Single-residue edits to an antibody Fv directed at an ABM domain-containing protein

The target was an ABM domain-containing protein with the sequence: MPTVQLTGYIDVPENLLNEVLQALPDHVHNTRAEPGCLAFNVTQQTDRPTRFDVTEQFIDRQAFESHQQRVRLSDWGRLTVDVERYYEVTEHPSED

The starting Fv, numbered sequentially along each of VH and VL, was: VH: EVQLVESGGGLVQPGRSLRLSCTASGFTFSVFLMSWVRQAPGKGLEWVAEIRGKANNYHTEYAESVKGRFTISRDDSKSIVYLQMNSLRTEDTALYYCTRYGNFLVWVDNKYYEEGGVWGKGTTVTVSS VL: DIQMTQSPSSVSASVGDRVTITCRASQSIYAHVNWYQQKPGKAPKLLIYAAKKLQSGVPSRFSGSGSGTDFTLTISSLQPEDFASYFCQQDVDSPWTFGGGTKVEME

Folding the sequences together gives this model.
Amino acid sequence: MPTVQLTGYIDVPENLLNEVLQALPDHVHNTRAEPGCLAFNVTQQTDRPTRFDVTEQFIDRQAFESHQQRVRLSDWGRLTVDVERYYEVTEHPSED
Amino acid sequence: EVQLVESGGGLVQPGRSLRLSCTASGFTFSVFLMSWVRQAPGKGLEWVAEIRGKANNYHTEYAESVKGRFTISRDDSKSIVYLQMNSLRTEDTALYYCTRYGNFLVWVDNKYYEEGGVWGKGTTVTVSS
Amino acid sequence: DIQMTQSPSSVSASVGDRVTITCRASQSIYAHVNWYQQKPGKAPKLLIYAAKKLQSGVPSRFSGSGSGTDFTLTISSLQPEDFASYFCQQDVDSPWTFGGGTKVEME
């Protein structure tokens, strides 16, 4: 089963920045707890406080899709529904 | 291509039961929240029930107008969502739509885009004496 | 439950007109608004999601705006195929709730 990797960034509107920063730790914790989440990082850029770098890795496409459904129904998803997302998604052979 | 096909509608008397089915294709069915929305003749849309995917333990929610009478369920092996409608009333007369909750990232050949929800064509339920 | 108040209930318009339809939510729903077009005997067709994002295949004359409680669907230049009913819907919380609809009719 190929793993799924997402890399990119999001641009958070300034009026949401404080709420996003407050919600971020739980979002990261809950994502890392999902079955099939291999890596999940969201890092605020130092030079552009409203931009957050995102890297994600999931064991397969179903785990990636399940993650997206959970997020959309979560407090994070509720808060960030119109945040601009700039992502690349790739699949990689699983070579264990 | 994503498709949702409803069936099981018909004419029934008040107090009777009916079971609607919605057959899904073109996506990973077990992942998605599925729901039923109805539209009475000449009226607006009313959400009826939803059932979440496997990762959310198939959690269900119901509109107050149907709670206790309707049961939503799913069979992921057949890609079917059901609506069991008991103790039917004349006000349950409507066109019933099956929907797939969307607004998520979709990617094909390593290209990303966002997709909204999908609706079936509906199946008609008429409750009258 | 979150109430969606849609106005106007109907609009008489001509081809080429700008049409604006509004929805107000009874509480903040961030940007969780979908807009649908529905023609008689047909299923609703999604036009706009997340208040302002255009669904694939929908003409660019359709646009959405707003956040919080006040939302707008705009048709910049009405076409003959746009005479239909339009509905807003919130999807932030169950139960999903819909606006009462706006019928756009030929003048």

All structures were computed rather than measured, so every effect on binding described here is a prediction.

The first candidate, VL V92D, was predicted to bind the target less avidly than the starting design, which served as the initial reference. In CDR-L3, Val92 had rested against target Arg78 and hydrogen-bonded to it through its backbone. An aspartate might seem a natural partner for an arginine, but the variant could not be placed reliably on the target, leaving no evidence of such a pairing.

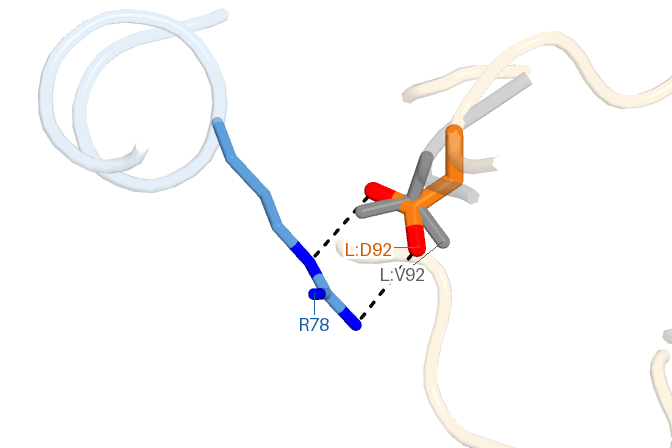
VL V92D near target Arg78, with the old side chain in gray, the new one in orange and the target in blue. Each close-up shows one of several predicted models, with close polar atoms joined by dashes; some don't hold up in repeat predictions, and the text doesn't count them.

For the candidate carrying VH S30K, the predicted association was strongly disfavored relative to the reference. Ser30 of CDR-H1 had only grazed target Gln62, and the lysine variant gave no dependable binding geometry. A long, positively charged side chain may be poorly tolerated here, although so slight an original contact did not explain the size of the loss.

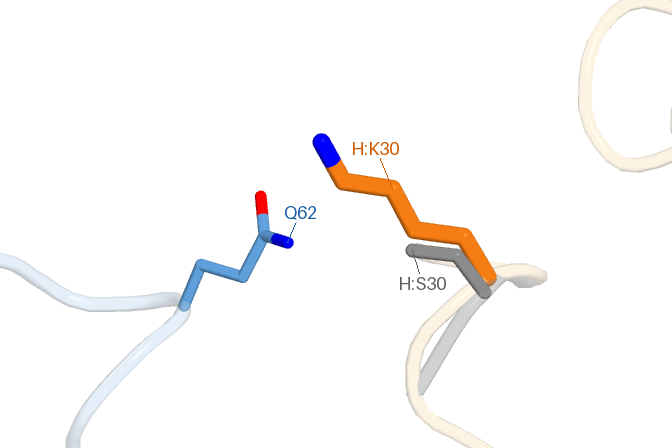
VH S30K beside target Gln62, with the variant superposed on the pose of the reference.

VL Y30E was predicted to render the binder far less potent at binding than the reference. Tyr30 of CDR-L1 had lain against Arg78 and Leu79 in a target helix, whereas the glutamate variant had no well-defined position on the target. A charged carboxylate was probably a poor substitute for a ring covering the leucine and the aliphatic stem of the arginine.

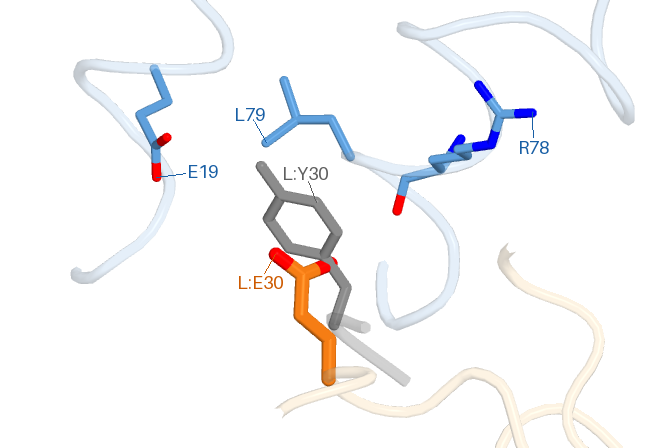
VL Y30E with target Glu19, Arg78 and Leu79.

Binding was next modeled for VL H32Y, and the result was a large loss relative to the reference. His32 of CDR-L1 had hydrogen-bonded to the backbone of target Arg78 while contacting both that residue and Val81. No trustworthy complex emerged with tyrosine, whose longer side chain may have been unable to make the same bond in the available space.

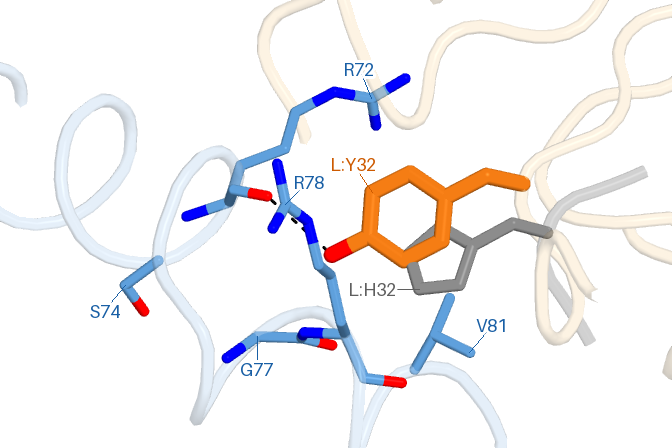
VL H32Y among target Arg72, Ser74, Gly77, Arg78 and Val81.

The VH N56D candidate was predicted to bind more avidly than the reference. Asn56 of CDR-H2 had brushed target Arg70 and Leu73, and the aspartate kept only the marginal contact with Leu73. Elsewhere, VL Ala50 came against target Val81 and VL Lys53 against target Asp82. Added negative charge may have suited this arginine-rich surface, although Asp56 formed no salt bridge. This candidate became the reference.

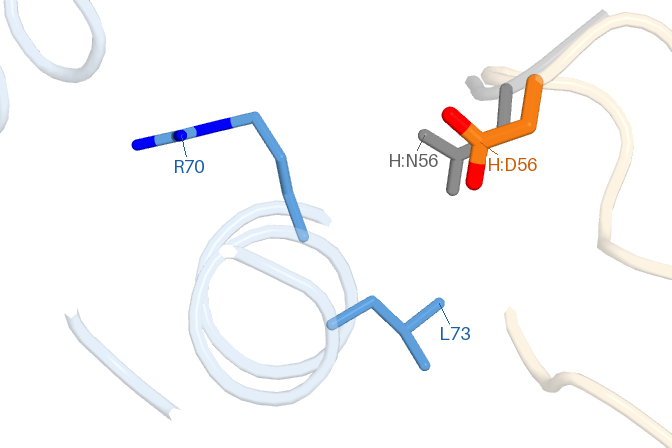
VH N56D beside target Arg70 and Leu73.

With VH E115D added, the computed association was strongly favored over the reference. Neither glutamate nor aspartate at this CDR-H3 position touched the target persistently, so the effect was presumably indirect, perhaps through the shorter side chain resettling the loop. Backbone hydrogen bonds appeared from VH Leu33 to target Gln69 and from VH Trp107 to target Glu65, and VH Phe104 gained contact with target Arg72. In exchange, Trp107 left target Phe64 and Val89, and VL Lys53 left target Asp82. The edit was carried forward alongside N56D.

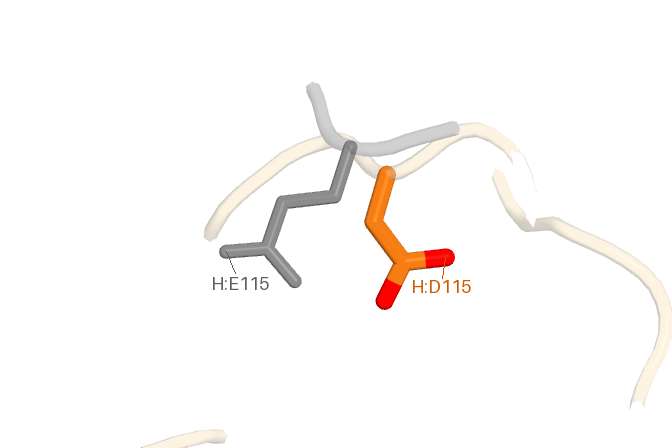
VH E115D, with no target residue near enough to be drawn.

VL Y30D was expected to make the binder less potent at binding than this new reference. Where the tyrosine had covered target Arg78 and Leu79, the short aspartate scarcely reached Arg78. Together with the earlier glutamate, this suggested that nonpolar contact mattered more here than a charge opposite to that of the arginine.

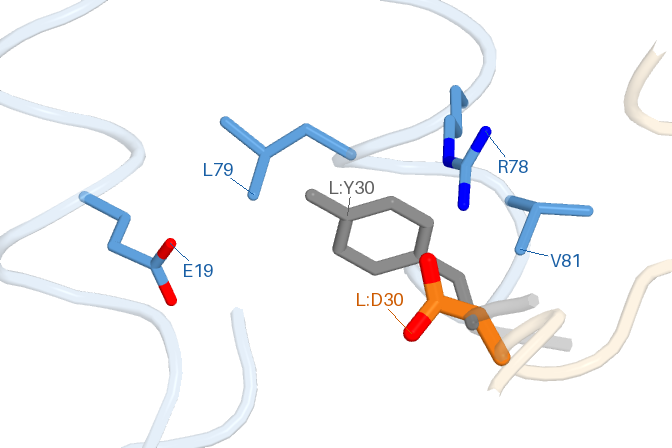
VL Y30D with target Glu19, Arg78, Leu79 and Val81.

For VL Y30M, the prediction of binding returned parity with the reference. Methionine stayed against target Arg78 but gave up Leu79. Leu79 therefore appeared dispensable, and the feature separating tyrosine and methionine from the two acids was probably an uncharged side chain able to lie along the arginine. Tyr30 was retained.

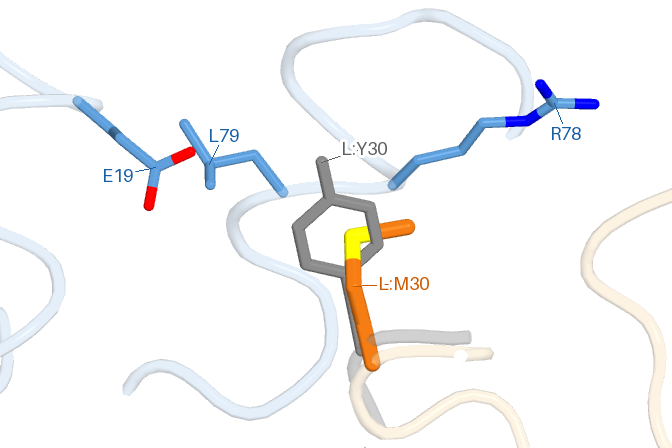
VL Y30M with target Glu19, Arg78 and Leu79.

The VH F104V candidate was predicted to bind less avidly than the reference. Phe104 of CDR-H3 had nestled among target Val71, Arg72, Val81 and Arg85, spanning helix, loop and strand. Valine reached only Gln68 and Arg72 of the target, and was apparently too small to bridge the site.

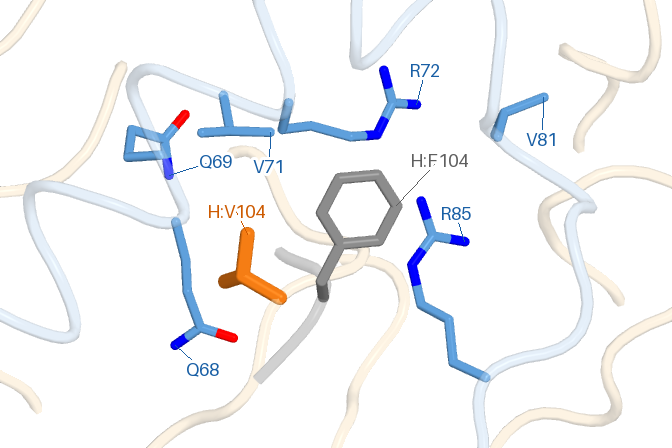
VH F104V among target Gln68, Val71, Arg72, Val81 and Arg85.

For the binder carrying VL A31V, the modeled association was disfavored relative to the reference. Ala31 of CDR-L1 had sat against target Asp82, but valine made only glancing contact with Val81 and Asp82, and the salt bridge between VL Asp93 and target Arg78 disappeared. The branched side chain may have disturbed the close seating of VL on this target loop.

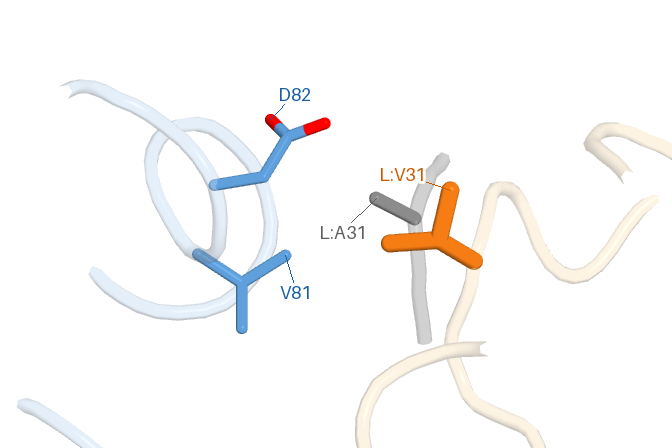
VL A31V beside target Val81 and Asp82.

VL A50F was predicted to leave the binder less potent at binding than the reference. The CDR-L2 alanine had contacted target Val81, and phenylalanine reached Arg72 as well, while VH Asp115 gained a backbone hydrogen bond to that arginine. However, VL Ala31 shifted from target Asp82 to Val81, VL His32 lost its hydrogen bond to the target Arg78 backbone, and VH Val31 parted from target Ser66. Making room for the ring seemed to cost more than its contacts returned.

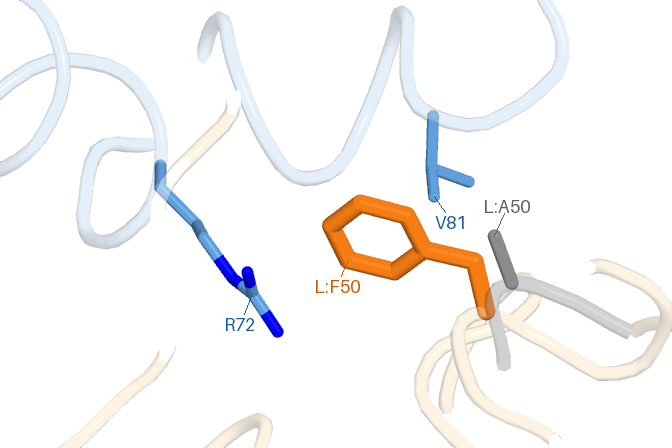
VL A50F with target Arg72 and Val81.

When binding was computed for VH Y101R, the result was parity with the reference. Tyr101 of CDR-H3 had leaned on target Arg72 and Leu73. The arginine instead met target Gln69 and brought its positive charge close to Arg72, while VH Phe104 picked up target Gly77. The new contacts may have offset the lost ones and any repulsion, and the edit was not kept.

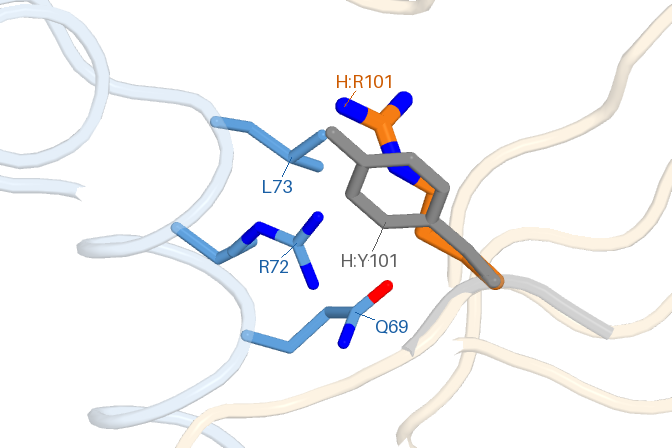
VH Y101R with target Gln69, Arg72 and Leu73.

The VH N103F candidate was expected to bind less avidly than the reference. Asn103 of CDR-H3 had hydrogen-bonded to the backbone of target Glu65 and Gln69 and to the Gln69 side chain, while lying against Gln68 and Gln69. Phenylalanine touched the same stretch of helix, but its ring has no equivalent of the amide donor and acceptor, and the missing bonds probably explained the loss.

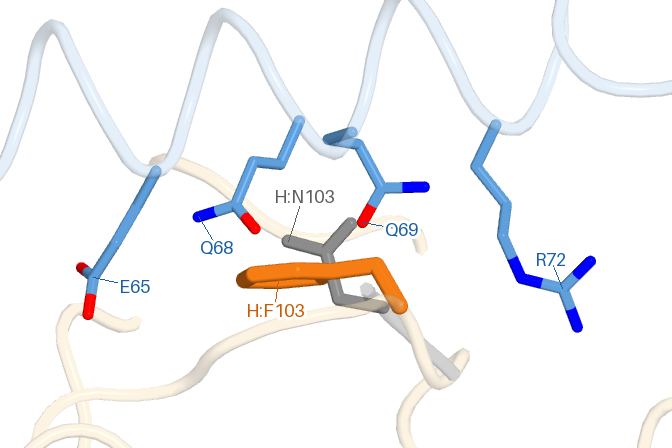
VH N103F among target Glu65, Gln68, Gln69 and Arg72.

For the candidate carrying VH F104D, the predicted association was on par with the reference. Aspartate replaced the contacts of the ring with salt bridges to target Arg72 and Arg85 and a backbone hydrogen bond to target Gln68. The backbone of VH Gly102 also bonded to Arg72, whereas VH Tyr101 left that arginine and VH Val31 left target Ser66. Charge pairing apparently compensated for the missing ring in a way that valine could not. The reference was unchanged.

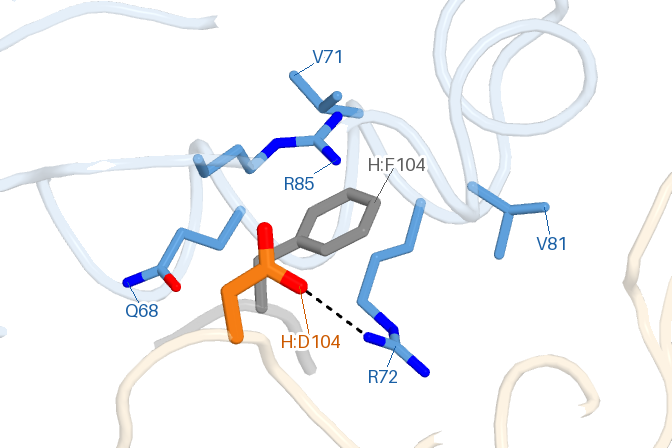
VH F104D among target Gln68, Val71, Arg72, Val81 and Arg85.

VH F104W was predicted to render the binder about as potent at binding as the reference. Tryptophan preserved contact with target Val71, Arg72 and Arg85 and exchanged Val81 for Gln68, to which its backbone hydrogen-bonded. Again, VH Gly102 bonded to target Arg72 and VH Val31 lost target Ser66. The site seemed to accept a larger ring without rewarding it, and Phe104 stayed.

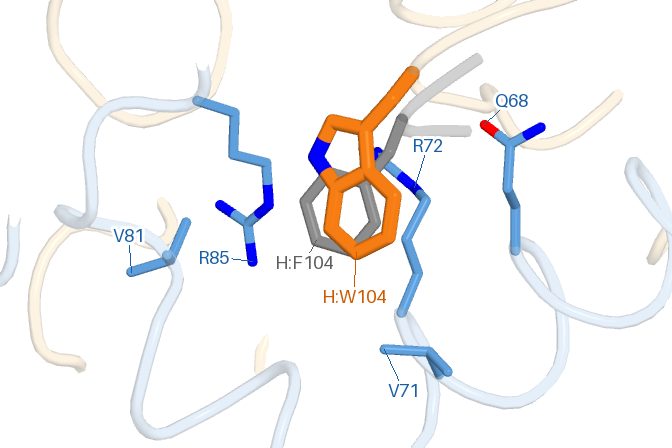
VH F104W among target Gln68, Val71, Arg72, Val81 and Arg85.

Binding was modeled for VH F32Y, and the result was a gain over the reference. Phe32 of CDR-H1 had rested on target Gln69. Tyrosine kept that contact and added a hydrogen bond to target Glu65, so the hydroxyl plausibly supplied a polar interaction without sacrificing the fit of the ring. This candidate became the reference.

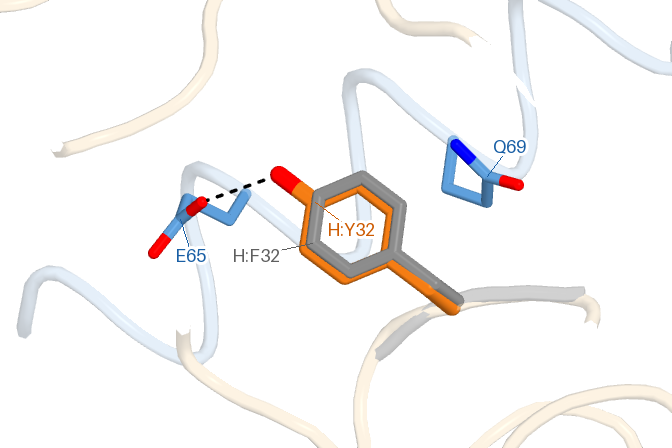
VH F32Y beside target Glu65 and Gln69.

The VH L105F candidate was expected to bind about as well as the reference. Leu105 of CDR-H3 had contacted target Phe64 and Gln68, and phenylalanine extended further to Leu6, Tyr87 and Val89 in the target strands. Meanwhile, VH Tyr101 lost its hydrogen bond to target Arg72, and VH Phe104 withdrew from target Val71 and Val81. These changes may have canceled out, and leucine was retained.

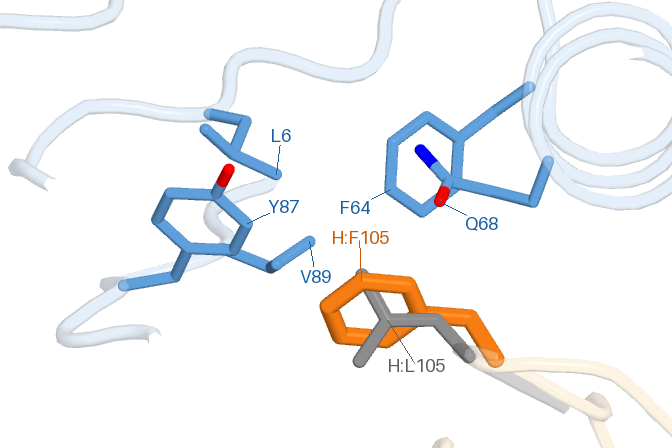
VH L105F among target Leu6, Phe64, Gln68, Tyr87 and Val89.

For the binder carrying VL A31F, the computed association was strongly disfavored relative to the reference. Phenylalanine added target Val81 to the Asp82 contact made by alanine, and VL Lys52 formed a salt bridge with Asp82, but VH Tyr101 lost its hydrogen bond to target Arg72. These contacts alone did not explain so large a loss, although the earlier valine likewise suggested that bulk was poorly tolerated here.

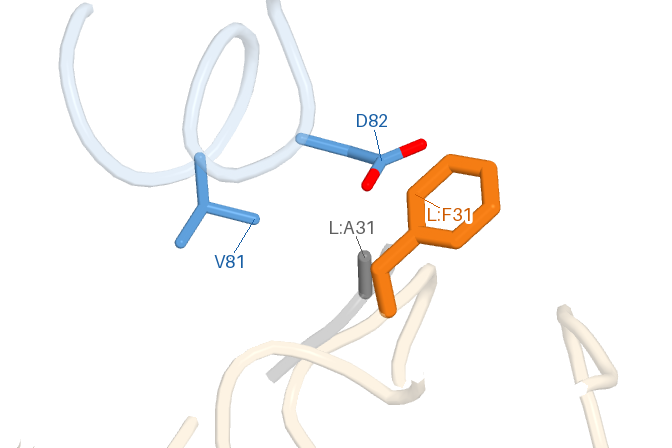
VL A31F beside target Val81 and Asp82.

The best design overall combined VH F32Y, N56D and E115D with an unchanged VL. Its interface was modeled with confidence, and it was predicted to bind far better than the starting design.

Its sequence was: VH: EVQLVESGGGLVQPGRSLRLSCTASGFTFSVYLMSWVRQAPGKGLEWVAEIRGKADNYHTEYAESVKGRFTISRDDSKSIVYLQMNSLRTEDTALYYCTRYGNFLVWVDNKYYEDGGVWGKGTTVTVSS VL: DIQMTQSPSSVSASVGDRVTITCRASQSIYAHVNWYQQKPGKAPKLLIYAAKKLQSGVPSRFSGSGSGTDFTLTISSLQPEDFASYFCQQDVDSPWTFGGGTKVEME

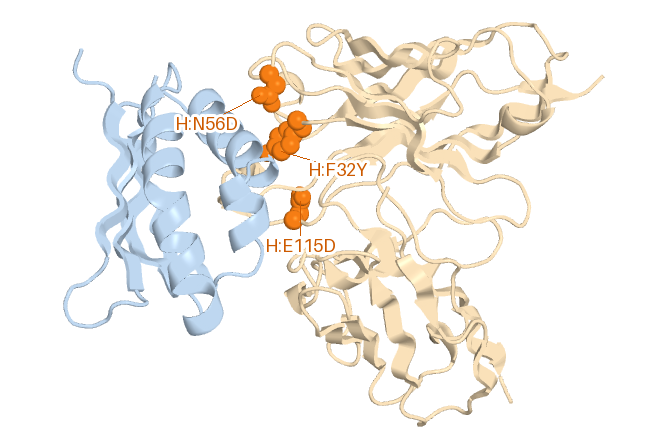
The whole final complex, with the target in pale blue, the binder in pale orange and side chains differing from the start as orange spheres.

Taken together, the predictions favored a binder that hydrogen-bonded along the target helix at Glu65 and Gln69, using a tyrosine at VH 32 and a small amide at VH 103, supported by VH Thr28 and several backbone groups. VH 104 did best when it engaged both target Arg72 and Arg85, through either an aromatic ring or a carboxylate. Leucine or phenylalanine served at VH 105, against target Phe64, and tyrosine or arginine at VH 101. Aspartate was preferred at VH 56 and especially VH 115, despite little or no direct contact.

On VL, the predictions favored surrounding target Arg78 with tyrosine or methionine at position 30, histidine at 32, valine at 92 and the salt bridge from Asp93, while keeping small alanines at 31 and 50 opposite target Asp82 and Val81. They argued against acids at VL 30 or 92 despite the neighboring arginine, larger side chains at VL 31, 32 or 50, lysine at VH 30, phenylalanine at VH 103 and valine at VH 104.